The target is a protein from the bacterium Thauera, annotated as an acetyltransferase/hydrolase. Its site combines a loop bearing tryptophan and methionine with hydrophobic helical surfaces and a polar serine-histidine pocket.

Target sequence: MVAGAESVILFVHGLWMHGVVFSAHRRELRRMGRESRVFSWHSLLGSLDGAADDLAAHIAALGRRPLHLVGHSLGGCVVLNMLARHHPEGIGRVVLLGSPCCGSHAGERILRVPLLRGALGRVLPQWLARPLPEVPPGYEIGVVAGNRPVGMGRIVPGMEKPNDGMVTVAETRWPGARDHTVLPVTHMQMLWSRACLIQTLHFLDTGRFLRGGVRG

Starting nanobody: QVQLVESGGGSVQAGGSLRLSCAASGSISGFGLVGWFRQAPGKEREGVAALVVGYGSTYYADSVKGRFTVSLDNAKNTVYLQMNSLKPEDTALYYCAALPPDPFGAAAGDGFFYWGQGTQVTVSA

Numbering runs sequentially along each chain, without an antibody scheme. All structures and changes in binding are computational predictions, not measurements. Each round mutates the current lead, and its mutations carry forward only if they yield a new lead.

## Round 1: Tyr59 and Asp110

Problem: What does Y59F/D110G do?

Solution: The pair is predicted to be tolerated, without gain. In CDR2, Phe59 lacks the hydroxyl that hydrogen-bonded to the target's Gly118 backbone, but still rests against Gly118 and Ala119. CDR3's Asp110 only grazed the target, so probably had little to lose.

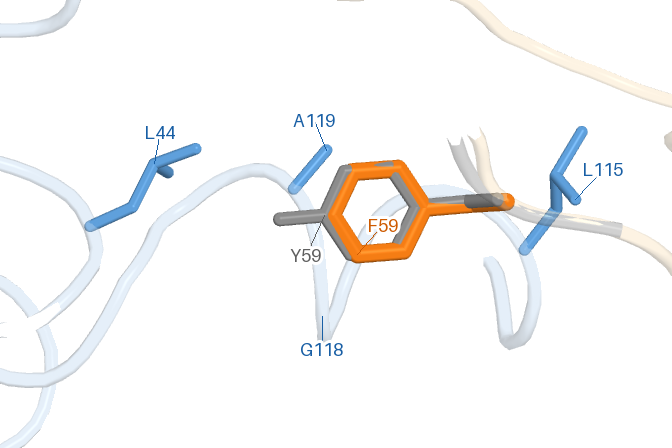
Y59F near target Gly118 and Ala119, with the old side chain gray, the new one orange and target residues blue. In every panel, a dashed line is a polar contact in that particular model; some don't hold up in repeat predictions, and the text doesn't count them.

## Round 2: Leu33 and Tyr59

Problem: How does L33I/Y59F fare?

Solution: Computed binding goes down. CDR1's Ile33 keeps target Trp16 but loses Leu116, while Phe59 adds target Leu44. The nanobody shifts, and its Asp102 loses a backbone hydrogen bond to target Leu15. Since Y59F was tolerated alongside D110G, suspicion falls on Ile33 in this setting.

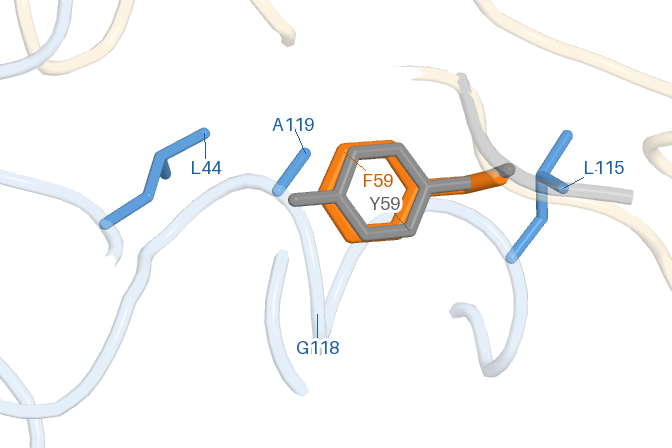
Y59F beside target Leu44, Gly118 and Ala119.

## Round 3: Pro101 and Asp110

Problem: What about P101M/D110G?

Solution: Computed binding holds about level. CDR3's Met101 meets target Met17 and Met188, just as proline did, and Gly110 has no lasting contact. The binder's Asp102 trades its backbone-to-backbone bond with target Leu15 for a hydrogen bond to His187.

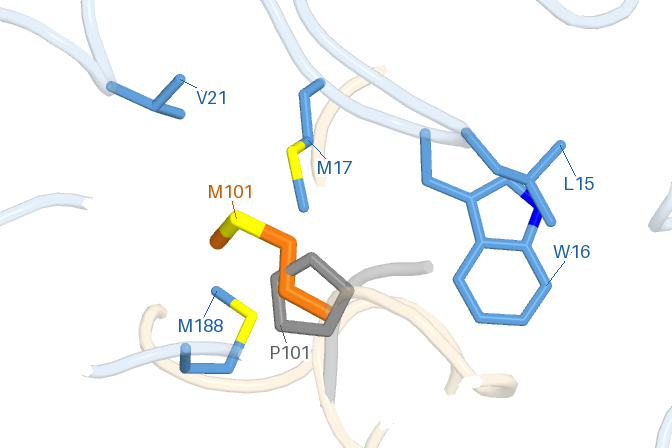
P101M near target Trp16, Met17 and Met188.

## Round 4: Across the CDRs

Problem: What follows from G32I/G54S/D102S?

Solution: The modelled interface deteriorates sharply, leaving no reliable pose. Both glycines skimmed target Trp16, whereas Asp102 hydrogen-bonded to target Ser73 and the Leu15 and Leu74 backbones. Shorter, uncharged serine may fail to replace that network, though no mutation is isolated.

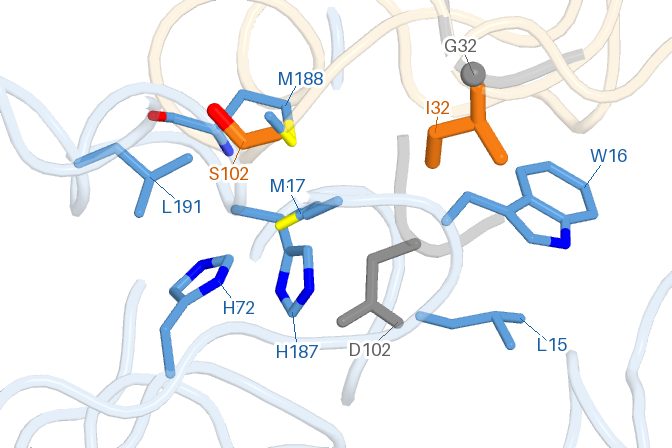
D102S and G32I overlaid on the earlier pose, near target Leu15, Trp16 and His187.

## Round 5: Small side chains

Problem: How does G32I/V52I/G105V/A107Y compare?

Solution: It is predicted to be severely damaging, and no placement is trustworthy. Of these binder residues, only Val52 pressed firmly on the target, at Trp16. Every replacement is bulkier, so crowding or lost glycine flexibility could be responsible.

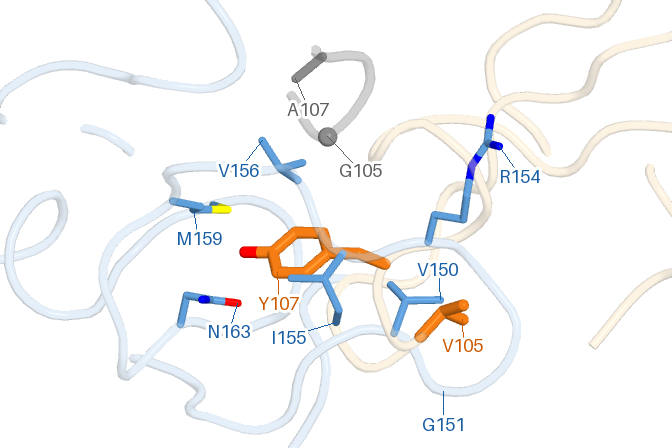
A107Y and G105V overlaid on the earlier pose, near target Val150, Arg154 and Ile155.

## Round 6: The middle of CDR3

Problem: What is the effect of D102S/F104Y/A106P/A107P?

Solution: Computed binding drops steeply, with no dependable pose. The binder loses Asp102's carboxylate and adds a hydroxyl where Phe104 lay against target Pro100 and Leu124. Consecutive prolines may also distort the loop.

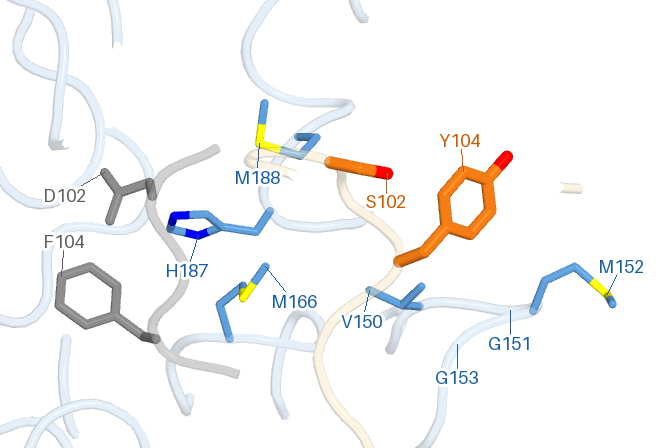
F104Y and D102S overlaid on the earlier pose, near target Met166, His187 and Met188.

## Round 7: Val52 and CDR3

Problem: Where does V52I/P101F/P103F/A108L lead?

Solution: It is predicted to impair binding greatly. Binder Pro101 sat against target Met17 and Met188, and Pro103 against Trp16 and Ile110. The combined bulk may be excessive, but without a credible pose the cause stays open.

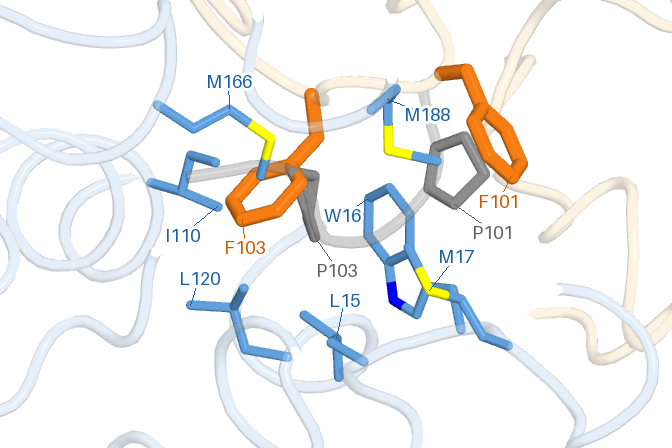
P103F and P101F near target Trp16, Met17, Ile110 and Met188.

## Round 8: CDR2 and CDR3

Problem: What happens with G54S/Y59F/F104L/G109S?

Solution: The modelled interface improves, making this the current lead. Ser54 hydrogen-bonds to the target's Trp16 backbone, which glycine has no side chain to do. Leu104 keeps target Pro100 and Leu124, adds Leu15, and forms a backbone hydrogen bond to target Ser104. Phe59 reaches target Leu44, while Ser109 makes only glancing contact. Positions 54 and 104 look the likeliest contributors, though neither is tested alone.

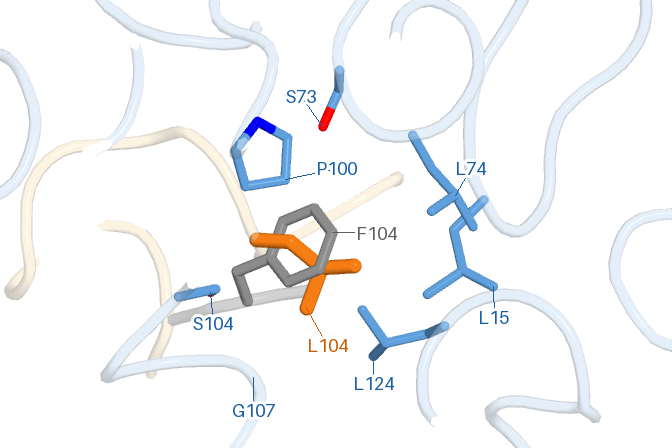
F104L among target Leu15, Pro100, Ser104 and Leu124.

## Round 9: Serines and Asp102

Problem: How does S54D/S57P/D102S/S109Y perform?

Solution: Computed binding falls a long way, and the pose becomes uncertain. In the current lead, Asp102 hydrogen-bonds to target Ser73 and His187, and Ser54 to the Trp16 backbone. Replacing both plausibly costs more than changing the lightly engaged Ser57 and Ser109.

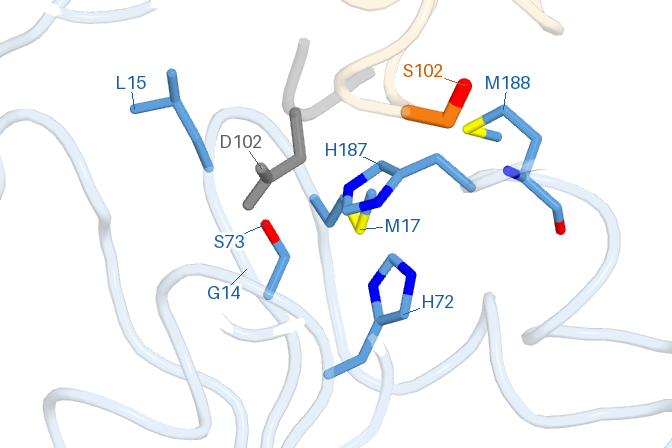
D102S overlaid on the earlier pose, near target Ser73 and His187.

## Round 10: Ser54, Asp102 and Tyr114

Problem: And S54Y/D102S/Y114K?

Solution: The modelled interface deteriorates badly. The nanobody moves, and Ser102 makes no stable contact, consistent with aspartate acting as an anchor. Tyr54 leans on target His18 but gives up the Trp16 hydrogen bond, and Lys114 merely brushes target Met152.

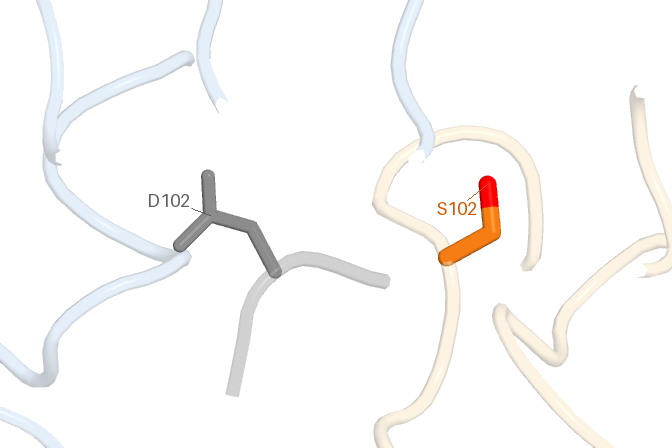
D102S with the old binder overlaid on the new pose, and no target residue near enough to draw.

## Round 11: Gly32 and two leucines

Problem: What comes of G32H/L33M/L99W?

Solution: The trio is predicted to be highly damaging and yields no convincing pose. All three original residues bordered target Trp16, so histidine and tryptophan may overfill the space around its ring.

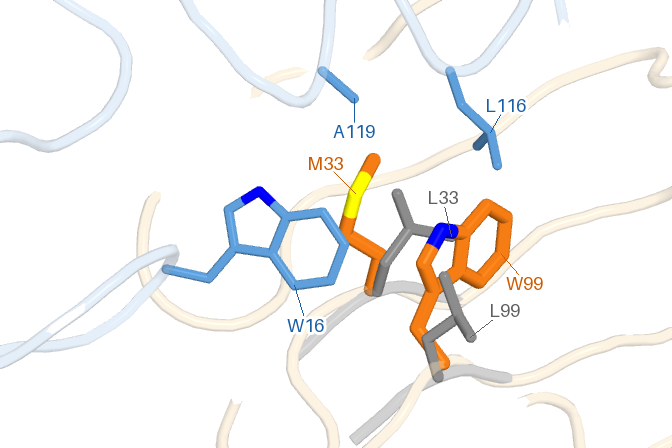
L33M and L99W overlaid on the earlier pose, near target Trp16, Leu116 and Ala119.

## Round 12: Ser109 and Asp110

Problem: What does S109P/D110T change?

Solution: Computed binding is essentially unchanged. Pro109 gains a backbone hydrogen bond to target Arg109, while Thr110 gives up aspartate's contact with target Pro149 and Val150. Gain and loss may cancel.

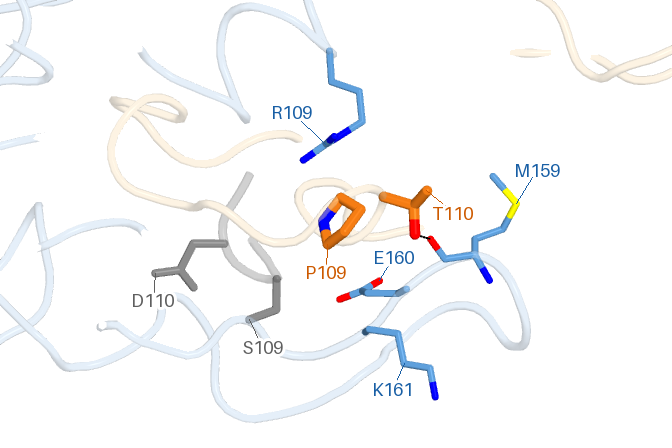
D110T and S109P near target Arg109, Glu160 and Lys161, with the old binder overlaid on the new pose.

## Round 13: Two prolines and Asp110

Problem: How does P101M/P103F/D110G turn out?

Solution: Computed binding goes up, and this becomes the current lead. In a shifted pose, Phe103 keeps target Leu15, Trp16 and Ile110 and extends to Ala106 and Leu120. Met101 adds target Trp16 and Met17 to Met188, while Gly110 disengages. P101M/D110G was neutral on the starting design, suggesting that Phe103 helps by filling a hydrophobic hollow, although round 7 shows it is no guarantee.

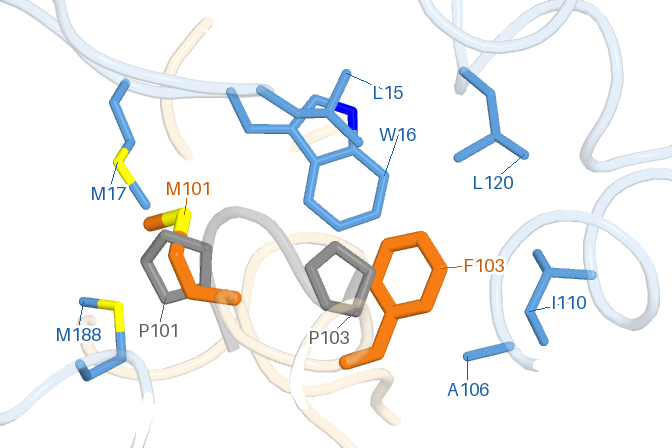
P103F and P101M among target Trp16, Ile110, Leu120 and Met188.

## Round 14: Ser54, Ala106 and Gly110

Problem: What results from S54R/A106G/G110D?

Solution: It is predicted to impair binding. Arg54 lies against target Trp16 and His18 without serine's hydrogen bond, and may displace neighboring Tyr55, which loses contact with both. Gly106 switches a backbone hydrogen bond from target His105 to Thr168, and Asp110 hardly engages.

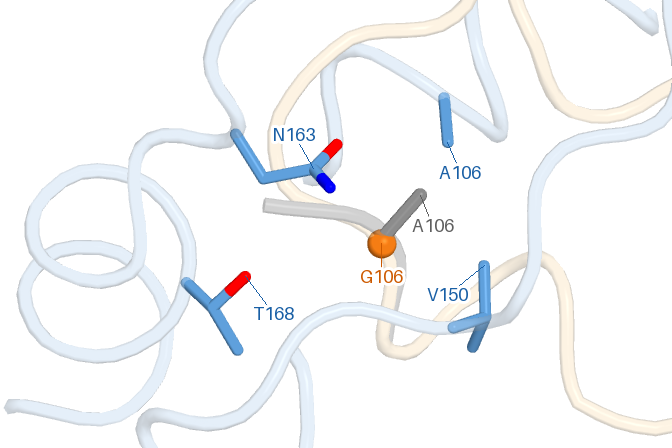
A106G near target Ala106, Asn163 and Thr168.

## Round 15: Leu33 and Phe113

Problem: What does L33I/F113L bring?

Solution: The pair is predicted to be advantageous and becomes the current lead. Ile33 now retains target Trp16 and Leu116 and adds Ala119, unlike in round 2, so its fit seems to depend on its surroundings. CDR3's Leu113 releases target Ile110, keeps Leu116 and gains a backbone hydrogen bond to Glu160. Framework Phe37 also reaches target Leu116, perhaps using space the ring vacated.

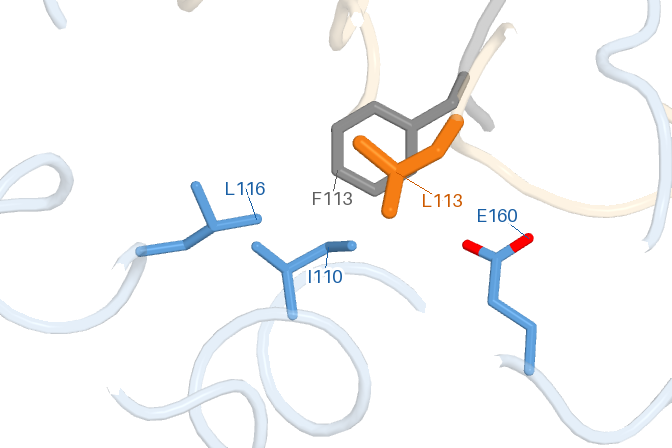
F113L beside target Ile110, Leu116 and Glu160.

## What this target wants

The best design combines the mutations of rounds 8, 13 and 15, and is predicted to bind far better than the start.

Final sequence: QVQLVESGGGSVQAGGSLRLSCAASGSISGFGIVGWFRQAPGKEREGVAALVVSYGSTFYADSVKGRFTVSLDNAKNTVYLQMNSLKPEDTALYYCAALPMDFLGAAASGGFLYWGQGTQVTVSA

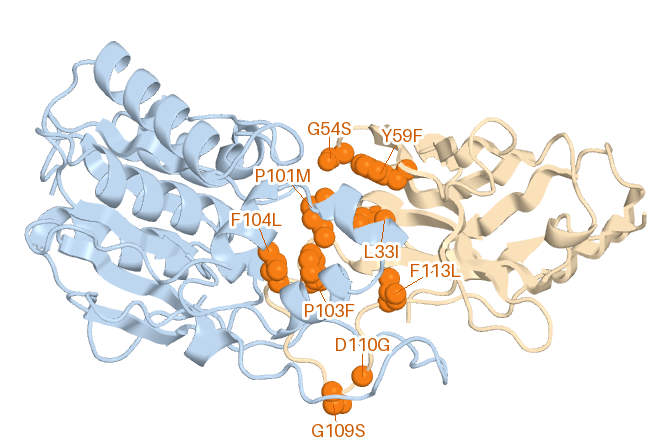
The final complex, with the target pale blue, the nanobody pale orange and mutated side chains as orange spheres.

The predictions favor hydrophobic side chains around target Trp16, supplied by the binder's Ile33, Val52, Tyr55, Leu99 and Phe103. Flexible Met101 suits target Met17 and Met188, Leu104 meets Leu124, and Phe59 covers Gly118 and Ala119. Ile33, Phe37 and Leu113 share target Leu116.

Among polar residues, the predictions favor a small Ser54 bonding to the target's Trp16 backbone, Tyr55 bonding to Ser43, and Asp102 near His187, although that aspartate's hydrogen bonds do not persist in the final model. Binder positions 109 and 110 appear more forgiving.

They disfavor serine at 102, large or charged residues at 54, bulk at 32, and enlarging many side chains at once. Each warning comes from combined mutations, so none is proven singly.